# Substitutions in a minibinder against Plasmodium berghei P47

The target is a 6-Cys domain of the female gametocyte surface protein P47 from Plasmodium berghei.

Target sequence: NIDGCDFTVPKGKGLYKNGFALSEINNDEEICTVHIGRGQNSNAAGLKCPYNLTPAHCFKHVLYEKKYKNGNNVFQTFLLDDVLRTVDIEYYYNAKLSAHIVGIPTIPEKSETVRCVCEHDGKKGIMELKISSSKN

Starting binder sequence: QSSNYSLSKGAVKARLKLISRLVEIYEKLLKGQKKEAIKELKKYFKEFYDKKVKKFPEKERKFFTGFMKDALKFFEEAQ

Computed backbone of the complex, before any changes:
């Protein structure tokens, strides 16, 4: 019903369209991909992670792979405002619910992909948020 | 300028507020308070419509009423 990743409920259950209980994954990690932006019918995404969340203040902070001209790409924590080059981003966080929501009223000039990682007992659910600036 | 969202910037911001409240009310449903959650959801949807949705153009109003109807159905059908 809502675009997002809930890492506490079985796949296909609950309020969020995506996600999976971390206890369900067979590998050490699995990716939960959410698309928003141009060409999508979605301008917001949610994340539920009552476990270890990296960065802890997702979506205000996100993991982002910055590419350098020398080919030395580094995956680091950035402010999402800086990644999207705008301050026109809406954030919601409720600690009691372990719920994070981001809304993006203005479409970014470039498509960007960011991540937040939810980890419990050696298993990782990787929320990969793809924010599209263009689609045919 | 052609935007690929079907909603204006104001409507996008209003939608975030609506989704945030929906998530909060949904947590009450998960705690076994289904009747109270549905009552609260209906009250909030009426207030949200009167305060925000009525001010949008017809196309956006239809979007919001559709979303709210679908969300209410989801709550009513939940176990």
């Amino acid at each position: 019903n809502i675009d997002g990743c809930d890492f506490t409920v079985p796949k296909g259950k609950g309020l969020y369209k995506n996600g999976f209980a971390l206890s369900e994954i067979n590998n050490d990690e699995e990716i939960c991909t959410v698309h928003i932006g141009r060409g999508q019918n979605s301008n917001a995404a949610g994340l539920k992670c009552p476990y270890n969340l990296t960065p802890a203040h997702c979506f205000k902070h996100v993991l982002y792979e910055k590419k350098y001209k020398n080919g030395n790409n580094v995956f680091q924590t950035f402010l999402l405002d800086d990644v999207l080059r705008t301050v026109d981003i809406e954030y919601y966080y409720n600690a009691k619910l372990s719920a994070h929501i981001v809304g993006i009223p203005t479409i970014p000039e470039k498509s960007e992909t960011v991540r937040c990682v939810c980890e419990h007992d050696g298993k990782k659910g990787i929320m990969e948020l793809k924010i599209s600036s263009s689609k045919n | 300028q052609s935007s690929n969202y079907s909603l204006s910037k104001g409507a996008v911001k209003a939608r975030l507020k609506l989704i945030s409240r929906l998530v909060e009310i949904y947590e009450k449903l998960l705690k076994g308070q289904k009747k109270e959650a549905i009552k609260e959801l209906k009250k909030y949807f009426k207030e949200f419509y009167d305060k925000k949705v009525k001010k949008f153009p017809e196309k956006e109003r239809k979007f919001f009423t559709g979303f709210m109807k679908d969300a209410l159905k989801f709550f009513e059908e939940a176990q």

All structures and effects on binding described here are computed predictions, not laboratory measurements.

1. The first candidate makes Y5Q+Y26R in the starting binder, which is the reference until a candidate improves on it. Y5, in a loop, touches target G37, N43 and I107, while Y26, in helix 1, rests against target L15. The result is a large predicted loss. The binder has no reliable placement, so new contacts cannot be read. Losing aromatic packing may be the cause, though neither substitution is isolated.

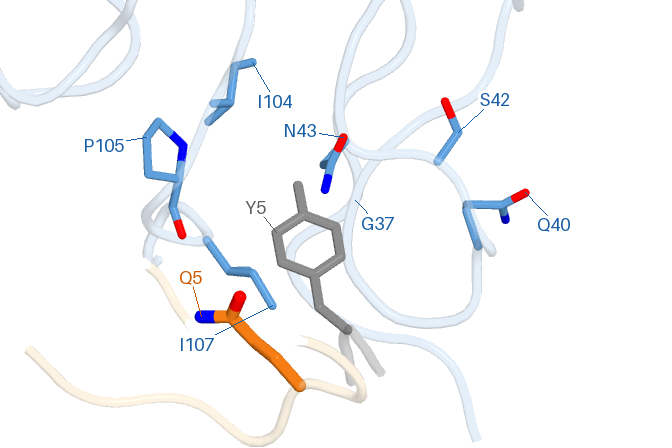
Y5Q laid onto the reference pose, with the old side chain gray, the new one orange and target residues, including G37, N43 and I107, blue. Here and below, any dashes link polar atoms that lie close in one sampled model; the discussion ignores those that don't recur across predictions.

2. Y5I replaces the same tyrosine, beside target G37, N43 and I107, with a branched aliphatic residue. It is computed to be neutral, and the reference stays. I5 only grazes target N41, while binder K13 gains a salt bridge to target E90. In this version of the loop, the tyrosine's contacts seem dispensable or easily offset.

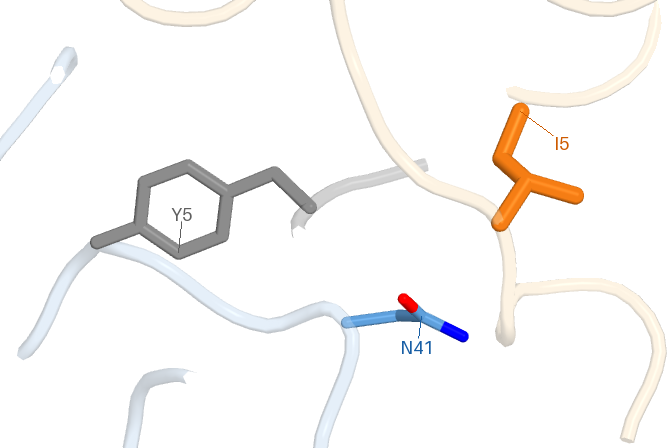
Y5I near target N41, with the old binder laid onto the new pose.

3. Y5I+E27D repeats that loop substitution and shortens E27, a helix 1 residue that pairs with target K48 and touches target L97. Predicted binding is essentially unchanged. I5 brushes target N41 and N43, and D27 keeps the L97 contact without the salt bridge. A new hydrogen bond from binder R15 to target S42 may help compensate.

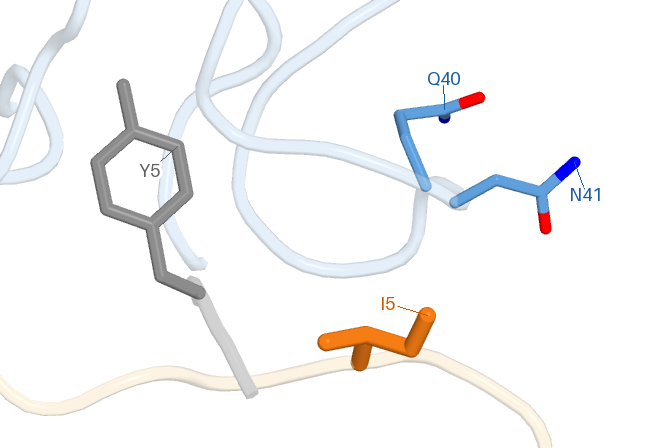
Y5I near target Q40 and N41, with the old binder laid onto the new pose.

4. R15T+L16H changes neighbors in helix 1: R15 hydrogen-bonds to target N43, and L16 lies against target E90, V102 and G103. The pair is computed to be strongly unfavorable, and no dependable pose emerges. Threonine may lack the reach of arginine, or a polar ring may fit poorly in the leucine's place.

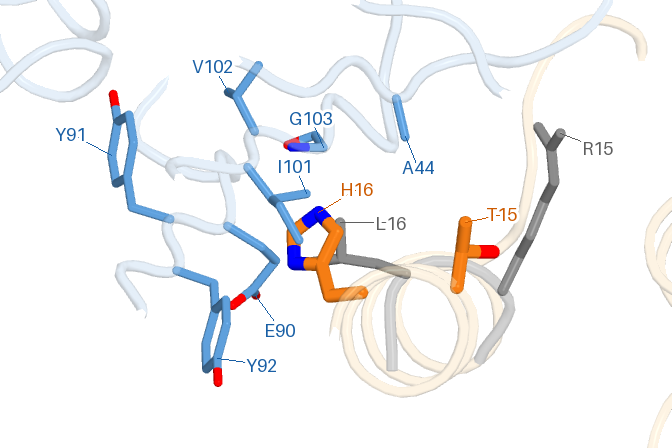
R15T+L16H with target residues including A44, E90, Y92 and V102.

5. V12A+F74L trims V12, which touches target N43 and P105 from helix 1, and F74, which meets target L15 from helix 3. There is no clear predicted gain or loss. A12 still reaches P105 and L74 still reaches L15, while binder K13 and R15 gain polar contacts with target E90 and S42, respectively. Smaller nonpolar residues appear adequate here.

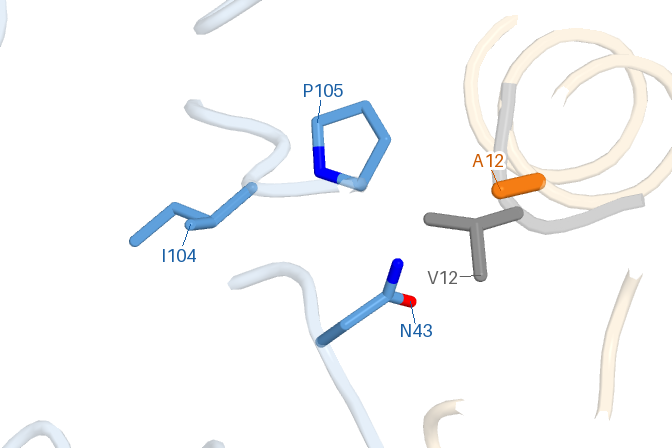
V12A beside target N43, I104 and P105.

6. R15G+E27R removes the side chain that bonds to target N43 and reverses the charge facing target K48. A large predicted loss follows, with the binder's position left uncertain. Arginine would be expected to repel K48, and glycine can destabilize a helix, so either substitution could be responsible.

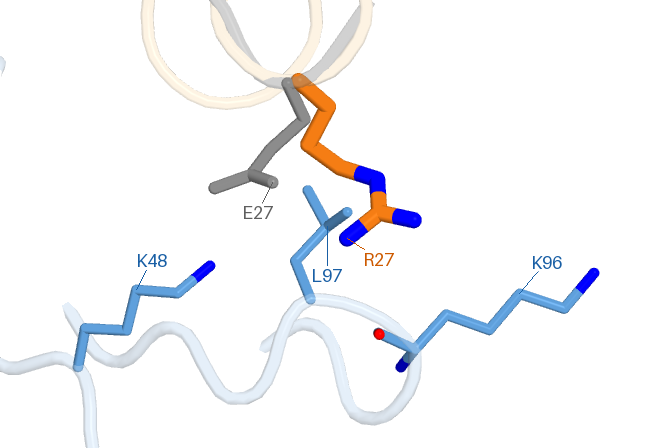
E27R laid onto the reference pose, near target K48, K96 and L97.

7. K9L puts leucine in place of a helix 1 lysine that leans on target P105. This is computed to be unfavorable. The complex is too uncertain to supply an explanation from contacts, but a shorter, wholly nonpolar side chain may be a poor match for the nearby acidic target D88 and E90.

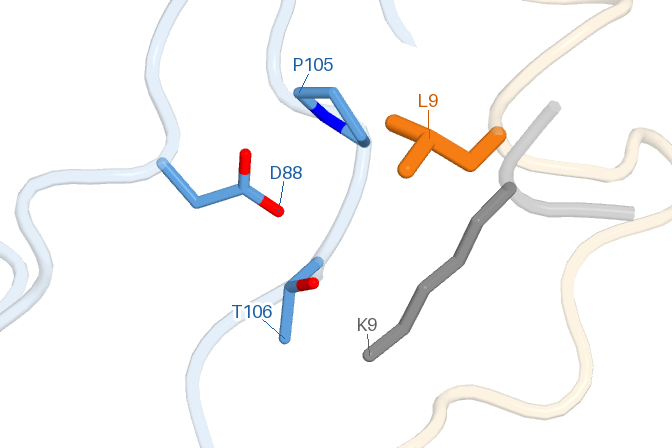
K9L with target D88, P105 and T106.

8. K9Y exchanges that lysine, next to target P105, for tyrosine. The computed effect is neutral. Y9 keeps the P105 contact and also touches target D88. Comparison with leucine suggests that this position accommodates a long side chain with a polar tip, even without a positive charge.

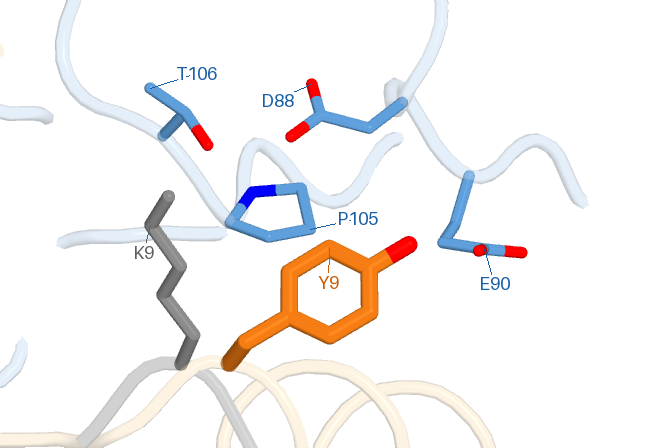
K9Y with target D88, E90, P105 and T106.

9. Y26W+E27D enlarges the ring on target L15 and shortens the acid paired with target K48. This brings a predicted gain, and the candidate becomes the reference. W26 covers target G14 and L15 and hydrogen-bonds to the backbone of target K13. D27 retains the salt bridge, and binder K9 gains one with target E90. Binder V12 trades target N43 for E90. The indole's broad face and NH donor are a plausible explanation, since E27D brings no evident benefit in candidate 3, but Y26W is not tested alone.

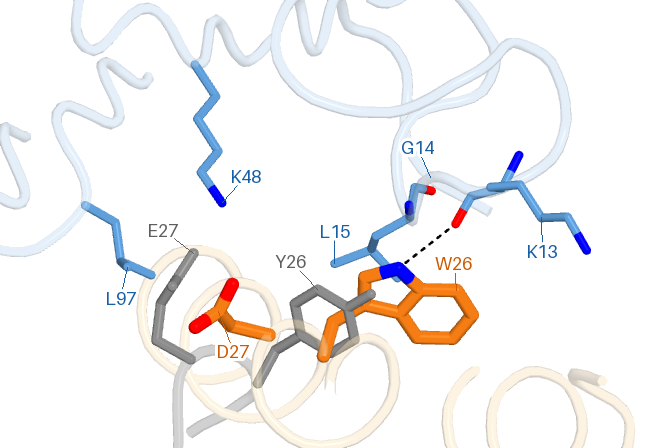
Y26W+E27D with target K13, G14, L15, K48 and L97.

10. N4P, made with W26 and D27 in place, alters a loop residue that has no consistent contact with the target. It is computed to be strongly favorable and is carried into the new reference. P4 nestles against target N41, S42 and N43, with a backbone hydrogen bond to N43. Its neighbor Y5 now touches target R38 and hydrogen-bonds to the backbone of target R38 and S42. Proline restricts backbone motion, so it probably holds the loop in a shape that serves both residues.

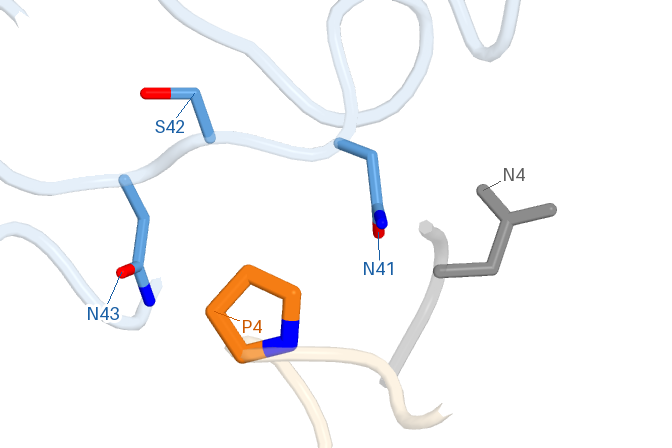
N4P beside target N41, S42 and N43, with the old binder laid onto the new pose.

11. S6Q+F63W changes a loop serine and a helix 3 phenylalanine, neither in regular contact with the target. The predicted loss is large. Q6 remains clear of the target, W63 just brushes target N41, and binder V12 picks up target P105. These contacts do not explain the outcome.

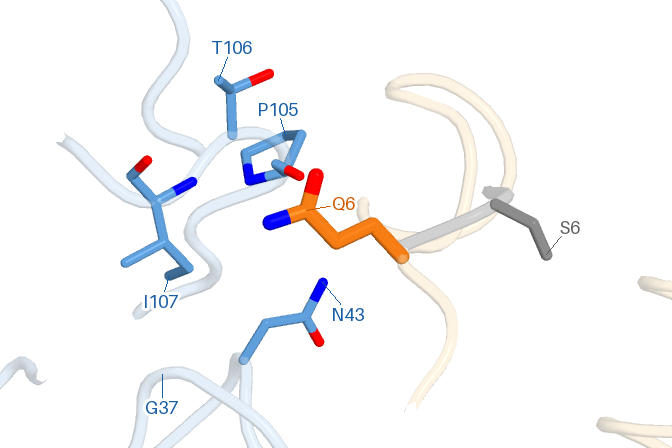
S6Q with target residues including G37, N43, P105 and I107.

12. S6Q alone lengthens the same noncontacting serine. It is computed to be unfavorable, though less so than the pair, which suggests that F63W adds a cost there. Q6 again makes no lasting contact. Serine may support the loop's shape, but the contacts offer no evidence on this.

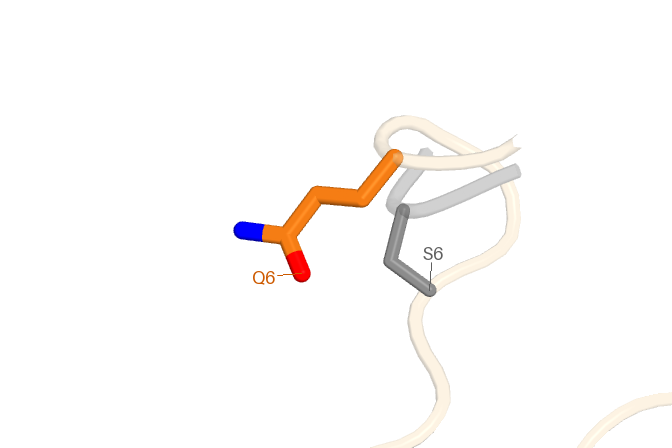
S6Q, with no target residue close enough to be drawn.

13. S20Q+F74L alters S20 in helix 1, which sits against target Y92 and hydrogen-bonds to target N94, and F74, which touches target N1 and L15. The candidate shows a large predicted loss. L74 preserves its contacts, but Q20 loses the N94 bond, the pose shifts, and binder P4 loses contacts along target N41 to N43. Suspicion falls on S20Q, because F74L is tolerated in candidate 5, albeit on an earlier reference.

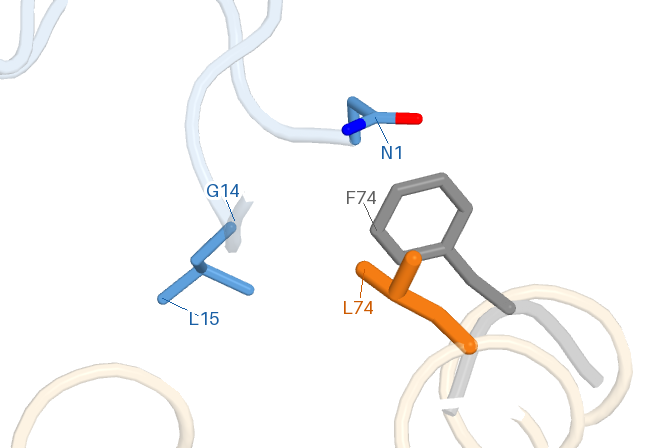
F74L beside target N1, G14 and L15.

14. Y5I returns, now replacing a tyrosine that contacts target G37, R38, S42, N43, P105 and I107. This time it is computed to be strongly unfavorable. I5 finds no stable partner, and binder P4 lets go of target S42 and N43. Isoleucine has neither the ring nor the hydroxyl, which apparently matter once P4 is present. A substitution that is neutral in one background can be costly in another.

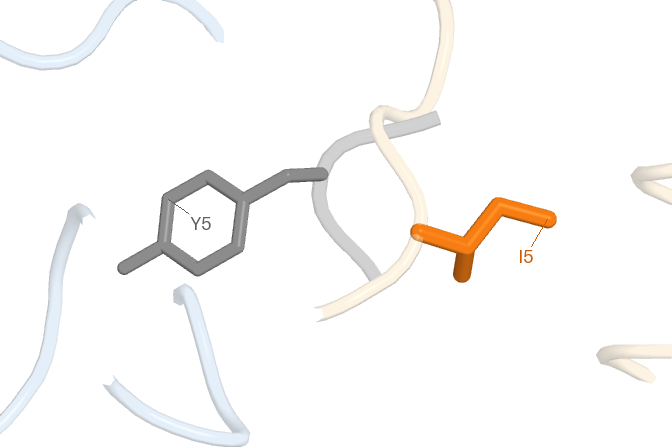
Y5I, with the old binder laid onto the new pose and no target residue near enough to be drawn.

15. K9E+L30A reverses the charge of K9, which lies against target E90, and trims L30, a helix 1 residue in light contact with target V9 and K13. A large predicted loss results. E9 sits close to the like-charged E90, A30 loses touch with the target, and binder W26 loses its hydrogen bond to target K13. Both repulsion and weaker support for W26 could contribute.

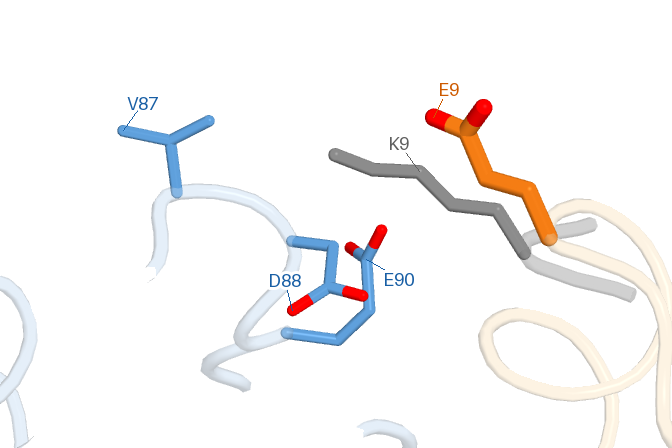
K9E near target V87, D88 and E90.

16. S20Q by itself replaces the serine beside target Y92 and N94. The substitution is computed to be strongly unfavorable, so it could account for candidate 13. Q20 touches Y92 but no longer bonds to N94, and the distant binder P4 and Y5 lose their hydrogen bonds to the target. The longer side chain probably disturbs how the helix seats, with effects reaching the loop.

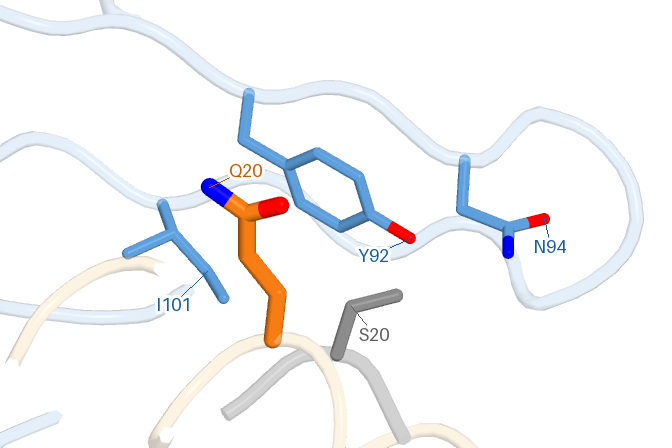
S20Q with target Y92, N94 and I101.

17. K13Q+D27H replaces two charged residues in helix 1: binder K13 touches target E90, and D27 forms the salt bridge to target K48. The outcome is a large predicted loss. Q13 keeps its contact with E90 and adds a hydrogen bond, while H27 merely rests against K48. The new bond seemingly cannot make up for weaker charge complementarity, though the individual effects are unresolved.

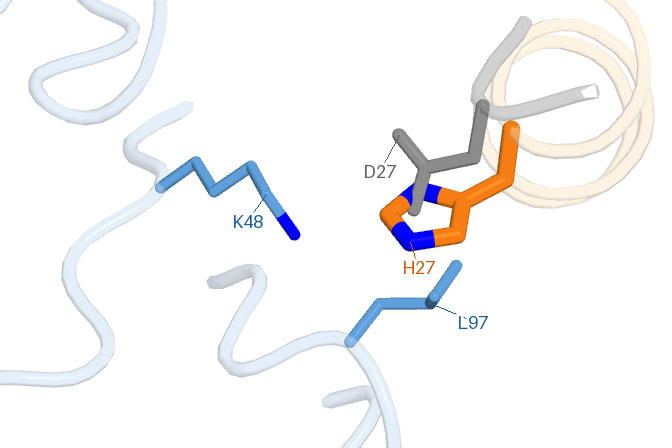
D27H beside target K48 and L97.

18. Y5Q+D27M changes the tyrosine bonded to the backbone of target R38 and S42, along with the aspartate paired with target K48. Together they are computed to be strongly unfavorable, and the binder settles into no trustworthy pose. Glutamine lacks the ring and methionine the charge, so both ends of the interface may be weakened.

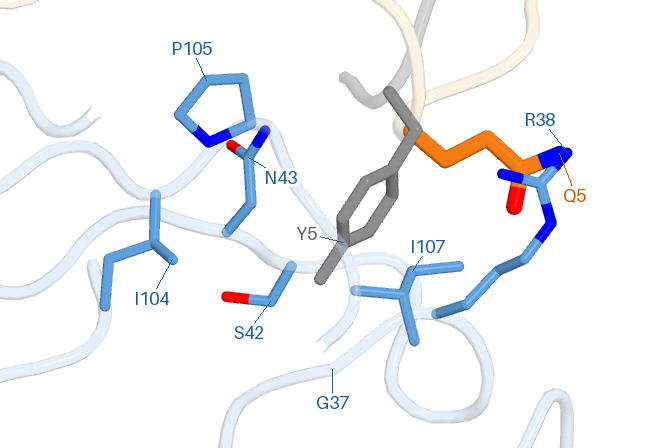
Y5Q laid onto the reference pose, with target residues including R38, S42, N43 and I107.

19. Y5I+L16V replaces that same tyrosine and shortens L16, which sits among target E90, Y91, Y92, I101, V102 and G103. This gives a predicted loss. I5 is disengaged, V16 retains only E90 and I101, and the binder shifts, costing P4 several contacts. Valine probably fills the site less well, but the contacts do not explain why the pair fares less badly than Y5I alone.

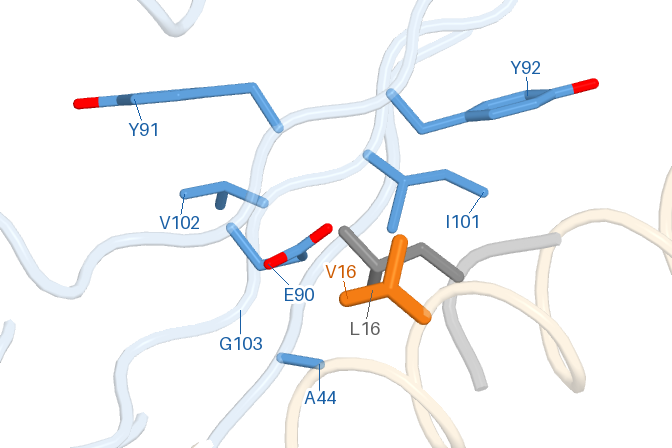
L16V with target residues including E90, Y92, I101 and G103.

The best design overall is candidate 10, which carries N4P+Y26W+E27D. It shows a large predicted gain over the starting binder, and its interface is modelled with confidence.

Final binder sequence: QSSPYSLSKGAVKARLKLISRLVEIWDKLLKGQKKEAIKELKKYFKEFYDKKVKKFPEKERKFFTGFMKDALKFFEEAQ

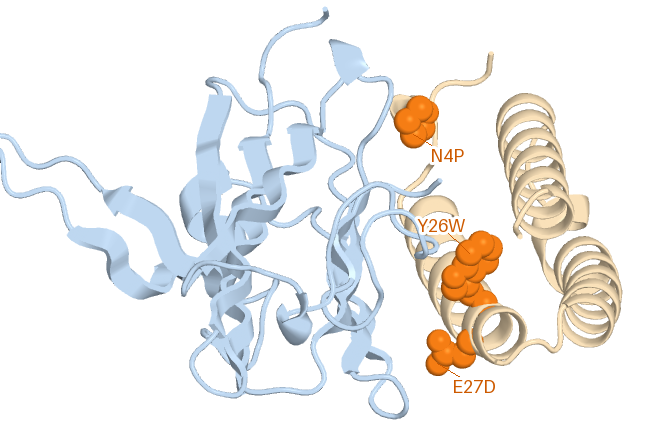
The final complex, with the target pale blue, the binder pale orange and the side chains of N4P+Y26W+E27D as orange spheres.

Against this target, the predictions favor a helix lying across the strands, secured at both ends. At the loop end, they favor proline at binder position 4, against target N41 to N43, together with tyrosine at 5, bonding to the target backbone. At the other end, they favor the combination of tryptophan at 26, over target G14 and L15, and aspartate at 27, facing target K48.

In between, the preferred binder keeps a small polar serine at 20, beside target Y92 and N94, and a long, polar-tipped residue at 9. Leucine at 16, arginine at 15 and lysine at 13 also appear worth keeping, although that evidence comes only from paired substitutions. Positions 12 and 74 tolerate smaller nonpolar residues, at least in the starting binder.

The predictions argue against glutamine at 6 or 20, leucine at 9, and replacing Y5 once P4 is present. Less directly, they also discourage an acid at 9 near target E90 and the removal of the negative charge opposite target K48.